Interviewer: The target is a bacterial helix-turn-helix transcriptional regulator: MNRAKRFNELHRSVTGISQRMLTLTLRGLERDGLVTRTVYPTIPPRVDYQLTGLGCSLLKTVRGLGEWAIQNRDEILEARRRFDEGDTGSGTGLRQSDAA

The starting antibody Fv is: VH: EVKLEESGAELVRPGASVTLSCAASGYTSSLNIYHWVKQPPVGGLEWIGTLTPTSGYIAYNQNFKGRATLTADKSSSTAYMELRSLTSEDSAVYYCTRTDLDKDSYNPDNMKEYWGQGTSVTVSS VL: DIQMTQSPSSLSASLGGKVTITCQSSQDIDGNAGWYQHKPGKGPRLLIHYANTLKPDIPSRFSGSGSGRDYSFSISNLEPEDTATYYCLQSYTEPTTFGAGTKLELK

Predicted structure:
Amino acid sequence: MNRAKRFNELHRSVTGISQRMLTLTLRGLERDGLVTRTVYPTIPPRVDYQLTGLGCSLLKTVRGLGEWAIQNRDEILEARRRFDEGDTGSGTGLRQSDAA
Amino acid sequence: EVKLEESGAELVRPGASVTLSCAASGYTSSLNIYHWVKQPPVGGLEWIGTLTPTSGYIAYNQNFKGRATLTADKSSSTAYMELRSLTSEDSAVYYCTRTDLDKDSYNPDNMKEYWGQGTSVTVSS
Amino acid sequence: DIQMTQSPSSLSASLGGKVTITCQSSQDIDGNAGWYQHKPGKGPRLLIHYANTLKPDIPSRFSGSGSGRDYSFSISNLEPEDTATYYCLQSYTEPTTFGAGTKLELK
Repeated sequence: MNRAKRFNELHRSVTGISQRMLTLTLRGLERDGLVTRTVYPTIPPRVDYQLTGLGCSLLKTVRGLGEWAIQNRDEILEARRRFDEGDTGSGTGLRQSDAA
Repeated sequence: EVKLEESGAELVRPGASVTLSCAASGYTSSLNIYHWVKQPPVGGLEWIGTLTPTSGYIAYNQNFKGRATLTADKSSSTAYMELRSLTSEDSAVYYCTRTDLDKDSYNPDNMKEYWGQGTSVTVSS
Repeated sequence: DIQMTQSPSSLSASLGGKVTITCQSSQDIDGNAGWYQHKPGKGPRLLIHYANTLKPDIPSRFSGSGSGRDYSFSISNLEPEDTATYYCLQSYTEPTTFGAGTKLELK
């Protein structure tokens, strides 16, 4: 559901993010038109962040990427393990590449 | 640092009006929000109304609608509250508070809040 | 308007002790509760916003918690300067509304 969220709500939902990084991220998302920021003049002022229509459309793509990463986690970790062990004699196929 | 100086104590008769002022001094933000809050001798705090001078936004508590008028003078950084048709129930201390915003205020902890010292209003016959 | 029912109306406590003040809103305010300290002759001071977030420069012995309609505020390791009246408020929707206050006195 796309509902408005508070800064501290977002901060708690993203493990390990600093307040400074969250501020920079929200500023970038606002600049890119993916999030709106609304300031309500309550005591103290309330600040809400909400996905725009563009932001919602991007979320579908991001979810797909996340699901792919979760489904392939073990294969990726095994590949990292092989790379980090280097070429210690595991019959090294020359799969190393500079290409991204 | 911003300091808020509220106008002095008022002794007024029932049916009269009073205008209270709240002057800001020190460093000023381009965006600010004023609120007025009532503290009666007995009981808790009550919000009266809100004014954002730059946008012209104004909101009033229904208990004060029609009797209170909020204005501001941007050139002097002073907010005003006129309260009309005073009764003994209006005897209270009245606070102004101001929150300064900047365009990078994404985290509420970065917004600066200031309170005046309060203005005592006494309504007596 | 959202009513804030604050309890108790007054407290007496000893230095170094702990007190807890509660506040119940008349409807779900989604964590939009704050706590003010008010001393005679001074303007109120915001201690906590969004239920549990301390303002900068507020000592960690002040804490808040709660969600939905039920909110709590605690002061641990009580010091003499904590003698004040404490107010809860909601900032979920206008008008901002306050609890009736809790007067704290230290013995």

Where do they meet?

Designer: The site spans the target's Pro41–Pro45 loop, neighbouring strands and helical residues including Phe7, Gln19 and Arg27. H: and L: mark the antibody's heavy and light chains, each numbered sequentially; unprefixed residues are the target's. All structures and binding outcomes here are computed, not measured.

Interviewer: What happens with H:Leu31 to Lys and H:Lys103 to Glu?

Designer: The modelled interface improves, making this variant the incumbent, the design to beat. Neither new residue makes steady contact, and H:103 loses a backbone hydrogen bond to Arg37. Removing positive charge near the target's arginines may help, but neither swap is isolated.

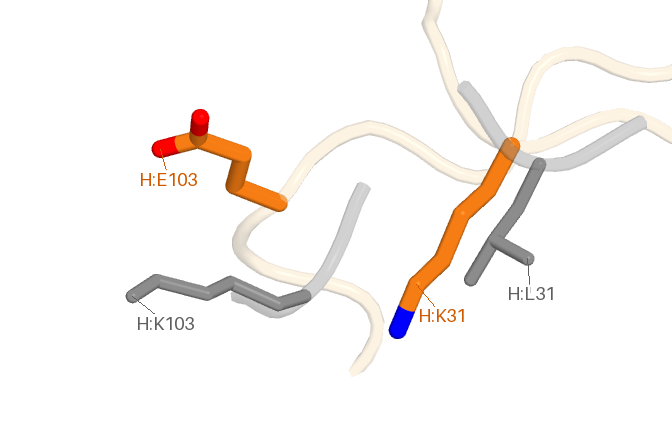
H:Lys103 to Glu and H:Leu31 to Lys, old side chains gray and new orange, with no target residue (blue in close-ups) near enough to draw. In every panel, a dashed line is a polar contact in that particular model; some don't hold up in repeat predictions, and the text doesn't count them.

Interviewer: And H:Thr52 to Phe, H:Asn107 to Asp and H:Met111 to Leu?

Designer: Together they are predicted to be deleterious. H:Phe52 finds no steady partner, H:Asp107 retains Phe7 and Gln19, and H:Leu111 still rests against Pro45. These contacts leave the decline unexplained.

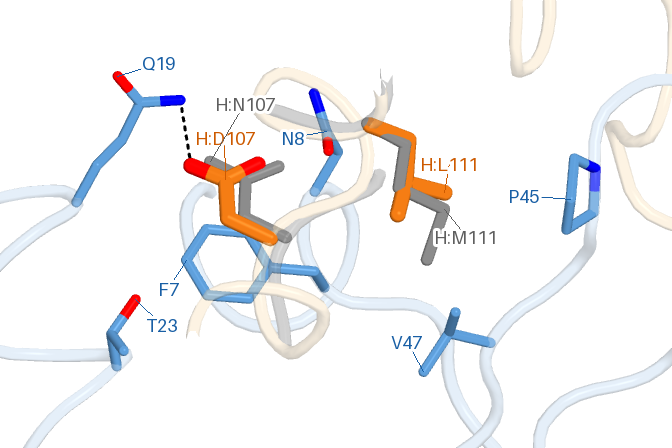
H:Asn107 to Asp and H:Met111 to Leu, with Phe7, Gln19 and Pro45.

Interviewer: What about H:Leu101 to Thr with H:Tyr106 to Trp?

Designer: The modelled interface deteriorates. H:Tyr106, in CDR-H3, lies against Thr23, Leu26, Arg27, Glu30, Arg37 and Tyr49. Tryptophan loses Leu26 and the hydrogen bond to Glu30, plausibly for want of a hydroxyl. H:101 only grazes the target either way.

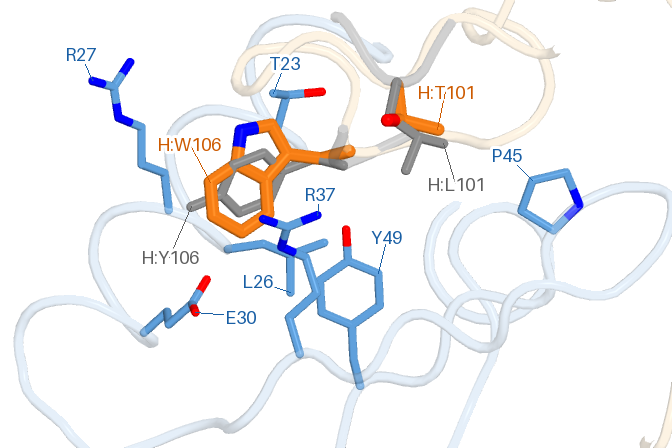
H:Tyr106 to Trp and H:Leu101 to Thr, with Leu26, Glu30 and Pro45.

Interviewer: H:Ile33 to Lys with L:Ser91 to Gly?

Designer: This is predicted to diminish binding sharply. Lysine gives up isoleucine's packing against Pro41 and Pro45, while glycine trades packing on Thr42 for a backbone hydrogen bond. The antibody shifts, and H:His35 loses Thr42.

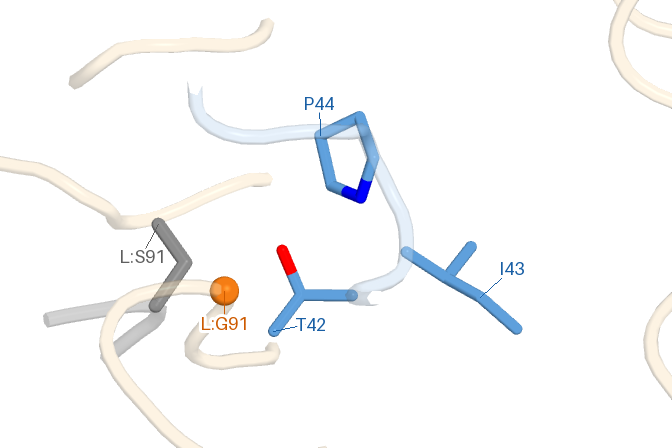
L:Ser91 to Gly, with Thr42, Ile43 and Pro44.

Interviewer: How do H:His35 to Trp and H:Asn107 to Leu fare?

Designer: They are predicted to be strongly deleterious, leaving no reliable placement of the antibody. Histidine in CDR-H1 hydrogen-bonds to Thr42's backbone and touches Ile43, where tryptophan may be too bulky. Leucine's side chain cannot reproduce asparagine's hydrogen bond to Gln19.

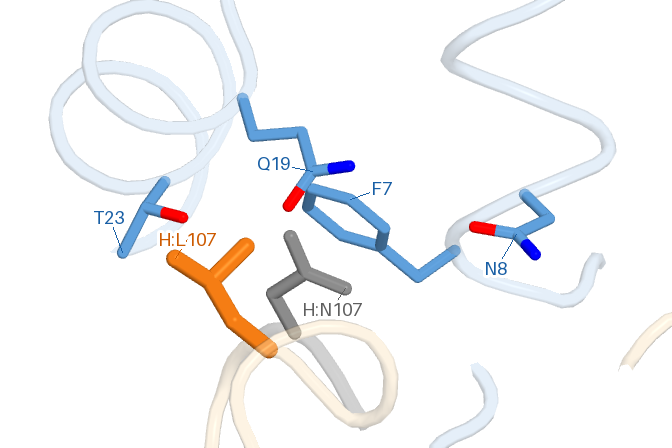
H:Asn107 to Leu, with Phe7 and Gln19.

Interviewer: Take L:Asn32 to Arg, L:His49 to Asp and L:Leu89 to Gly.

Designer: The modelled interface deteriorates. L:Arg32 exchanges a hydrogen bond to Arg6 for a salt bridge with Asp48, but approaches the like-charged Arg46. Glycine removes leucine's hydrophobic contact with Ile43, while framework position L:49 remains peripheral.

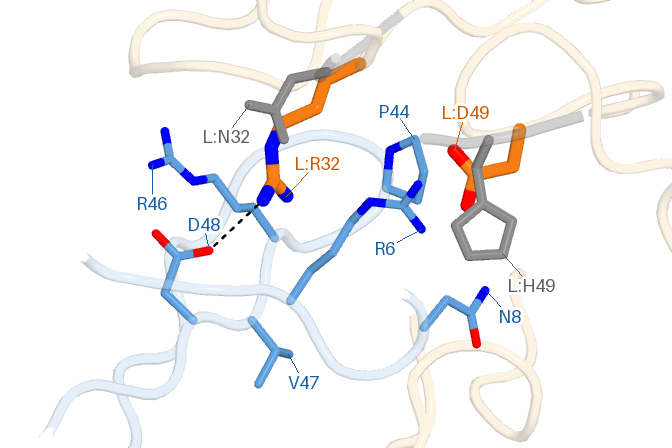
L:Asn32 to Arg and L:His49 to Asp, with Arg6, Pro44, Arg46 and Asp48.

Interviewer: And H:Asp104 to Glu with H:Tyr106 to Gln?

Designer: Predicted binding falls steeply. H:104 loses its salt bridge to Arg27. Glutamine hydrogen-bonds to Arg37 and Tyr49 but abandons Leu26 and Glu30, suggesting that polar bonds cannot replace the ring's broad packing.

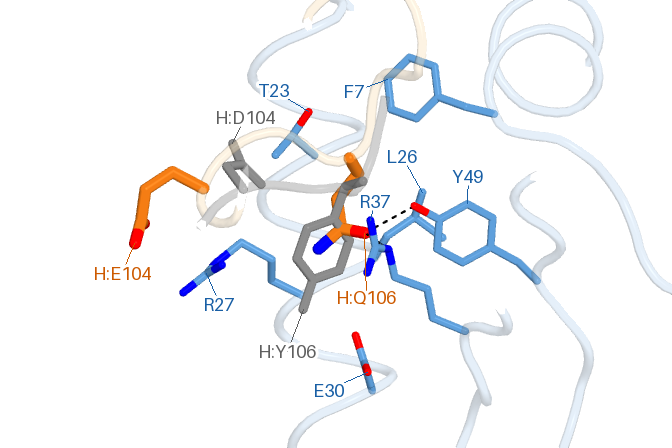
H:Tyr106 to Gln and H:Asp104 to Glu, with Leu26, Arg27, Glu30 and Arg37.

Interviewer: What about H:Thr52 to Phe with L:Glu94 to Pro?

Designer: The pair is predicted to boost binding and joins the incumbent. Both original residues only brush the loop. Now phenylalanine covers Val39 and Pro41, and proline meets Pro41 and Thr42, nonpolar rings suiting a largely nonpolar surface. H:Glu103 also gains a salt bridge to Arg27. Phenylalanine's earlier lack of contact suggests that its fit depends on context.

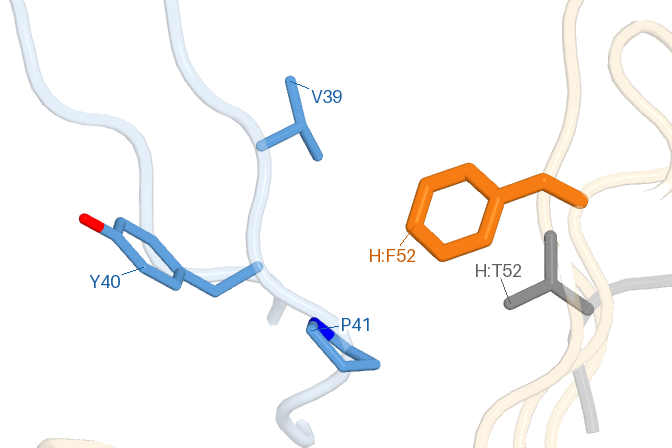
H:Thr52 to Phe, with Val39, Tyr40 and Pro41.

Interviewer: H:Glu103 to Asp and L:Tyr50 to Lys?

Designer: That variant is predicted to be deleterious. Aspartate preserves the Arg27 salt bridge, so suspicion falls on lysine, which loses tyrosine's packing against Arg6 and brings a matching positive charge.

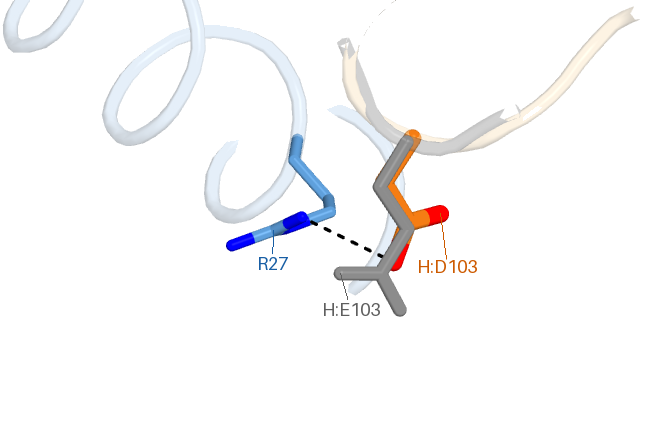
H:Glu103 to Asp, with Arg27.

Interviewer: What comes of H:His35 to Lys, H:Thr50 to Arg and H:Ser105 to Thr?

Designer: The modelled interface deteriorates badly, with no dependable binding arrangement. The original residues contact Ile43, Pro41 and Arg37, respectively. Two long, positive side chains are probably hard to bury against the loop.

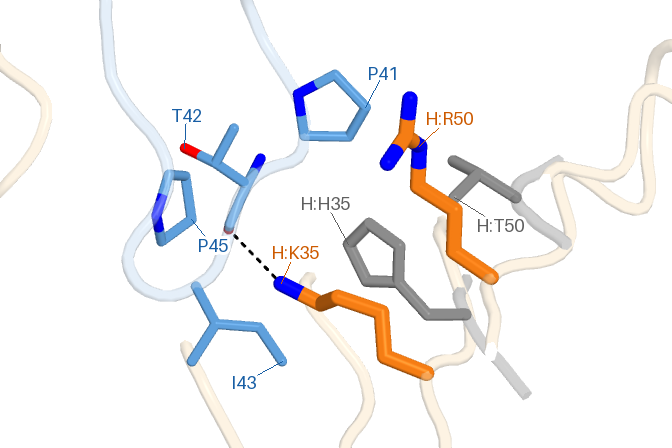
H:His35 to Lys and H:Thr50 to Arg, with Pro41, Thr42 and Ile43.

Interviewer: And H:Ser105 to Asp with H:Pro108 to Met?

Designer: These are predicted to diminish binding. Aspartate turns serine's hydrogen bond with Arg37 into a salt bridge, but H:Glu103 loses Arg27, and methionine contacts Val47 instead of proline's partner Phe7. Removing proline may loosen CDR-H3.

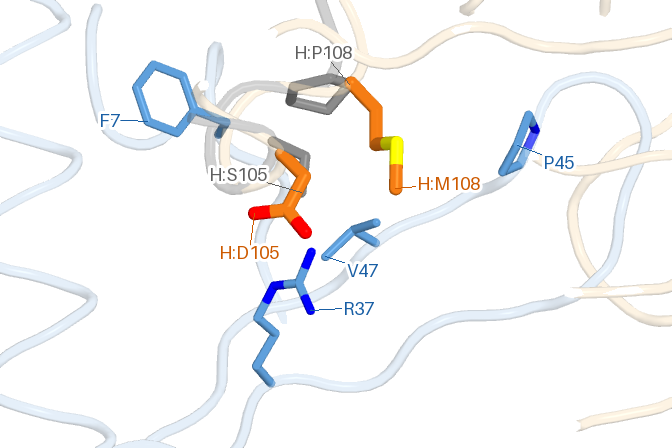
H:Pro108 to Met and H:Ser105 to Asp, with Phe7, Arg37 and Val47.

Interviewer: How about H:Thr50 to Phe, H:Asn107 to Asp and L:Ala33 to Leu?

Designer: The combination is predicted to be beneficial, and all three enter the incumbent. H:Phe50 keeps the Pro41 contact with a larger nonpolar surface. H:Asp107 retains its Gln19 hydrogen bond and adds packing there, while H:Asp109 gains a bond to Gln19. L:33 has no steady target contact either way. Aspartate also appeared in a losing variant, so individual credit is uncertain.

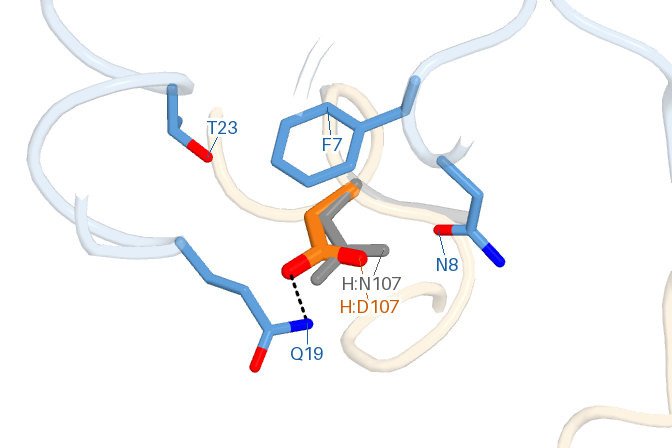
H:Asn107 to Asp, with Phe7 and Gln19.

Interviewer: What about H:Phe50 to Leu, H:Glu103 to Ile and L:Ser91 to Gly?

Designer: Predicted binding drops substantially. Leucine keeps Pro41, but isoleucine leaves Arg27 for a backbone hydrogen bond to Arg37, and glycine loses packing on Thr42. As in the earlier L:Gly91 variant, H:His35's bond to Thr42 disappears, hinting that serine helps seat the loop.

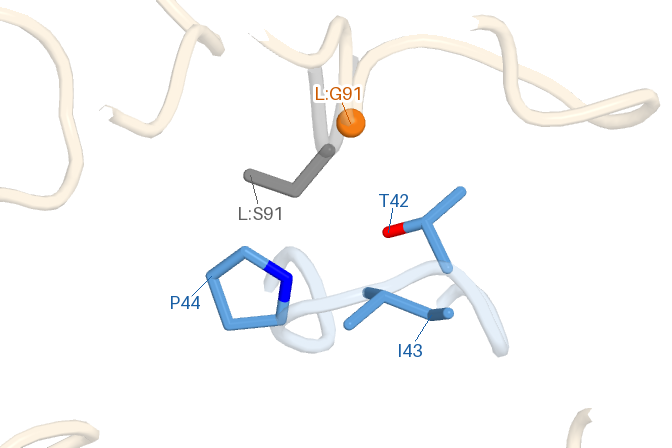
L:Ser91 to Gly, with Thr42, Ile43 and Pro44.

Interviewer: H:Leu101 to Gln with L:Thr93 to Lys?

Designer: The modelled interface deteriorates markedly. Polar glutamine loses leucine's packing against Val39, and nearby CDR-H3 contacts with Arg27, Arg37 and Phe7 fall away. L:93 merely skims Thr42 before and after.

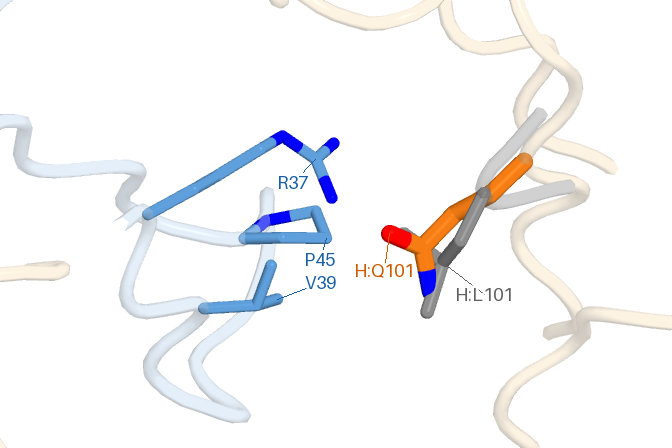
H:Leu101 to Gln, with Arg37, Val39 and Pro45.

Interviewer: And H:Pro108 to Arg with L:Pro94 to Ala?

Designer: The pair is predicted to be highly deleterious, and the antibody's position becomes uncertain. H:Pro108 sits against Phe7, and L:Pro94 against Pro41 and Thr42, so replacing them probably sacrifices both packing and loop rigidity.

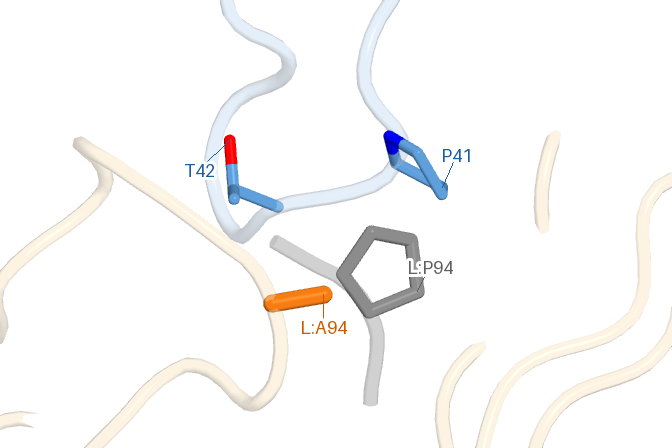
L:Pro94 to Ala, with Pro41 and Thr42.

Interviewer: What happens with H:Glu103 to Lys and H:Asp107 to Asn?

Designer: Restoring these starting residues is predicted to diminish binding greatly. Lysine loses close contact with Arg27, consistent with charge repulsion. Asparagine keeps its Gln19 hydrogen bond, but the extra packing and H:Asp109's bond there vanish.

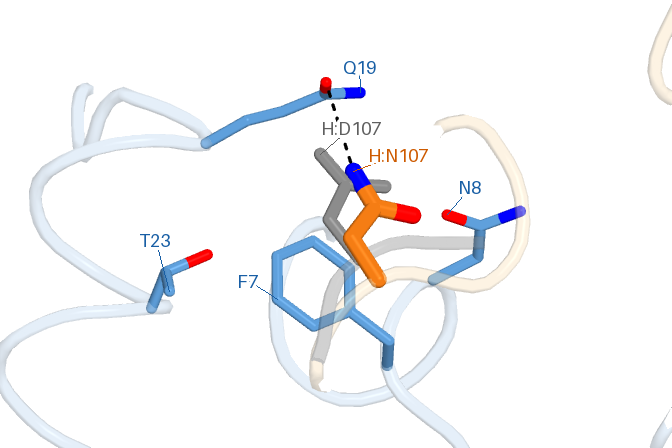
H:Asp107 to Asn, with Phe7 and Gln19.

Interviewer: Which design comes out best?

Designer: The incumbent carrying H:Lys31, H:Phe50, H:Phe52, H:Glu103, H:Asp107, L:Leu33 and L:Pro94. Its interface is confidently modelled, and its predicted binding far exceeds the start's: VH: EVKLEESGAELVRPGASVTLSCAASGYTSSKNIYHWVKQPPVGGLEWIGFLFPTSGYIAYNQNFKGRATLTADKSSSTAYMELRSLTSEDSAVYYCTRTDLDEDSYDPDNMKEYWGQGTSVTVSS VL: DIQMTQSPSSLSASLGGKVTITCQSSQDIDGNLGWYQHKPGKGPRLLIHYANTLKPDIPSRFSGSGSGRDYSFSISNLEPEDTATYYCLQSYTPPTTFGAGTKLELK

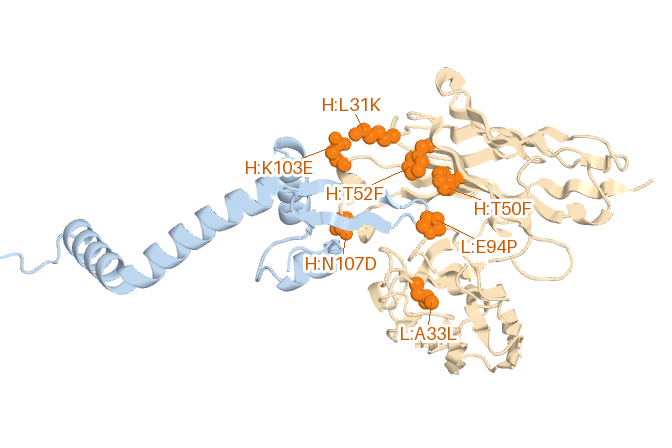
The final complex, target pale blue and antibody pale orange, with changed side chains as orange spheres.

Interviewer: So what does this target want from a binder?

Designer: Every variant combines swaps, so single-position preferences are inferences. The predictions favor enclosing the Pro41–Pro45 loop in nonpolar side chains: H:Ile33, H:Phe50, H:Phe52 and L:Pro94 around Pro41, L:Leu89 against Ile43, and H:Leu101 at neighbouring Val39. H:His35 and L:Ser91 supply compact polar partners for Thr42.

On the helices, they favor H:Tyr106's ring and hydroxyl, H:Pro108 against Phe7, and acidic residues at H:103 near Arg27 and H:107 at Gln19. L:Asn32 and L:Tyr50 accommodate Arg6. They disfavor positive charge against the loop or the target's arginines, glycine where side chains cradle the loop, and trading established packing for an extra polar bond.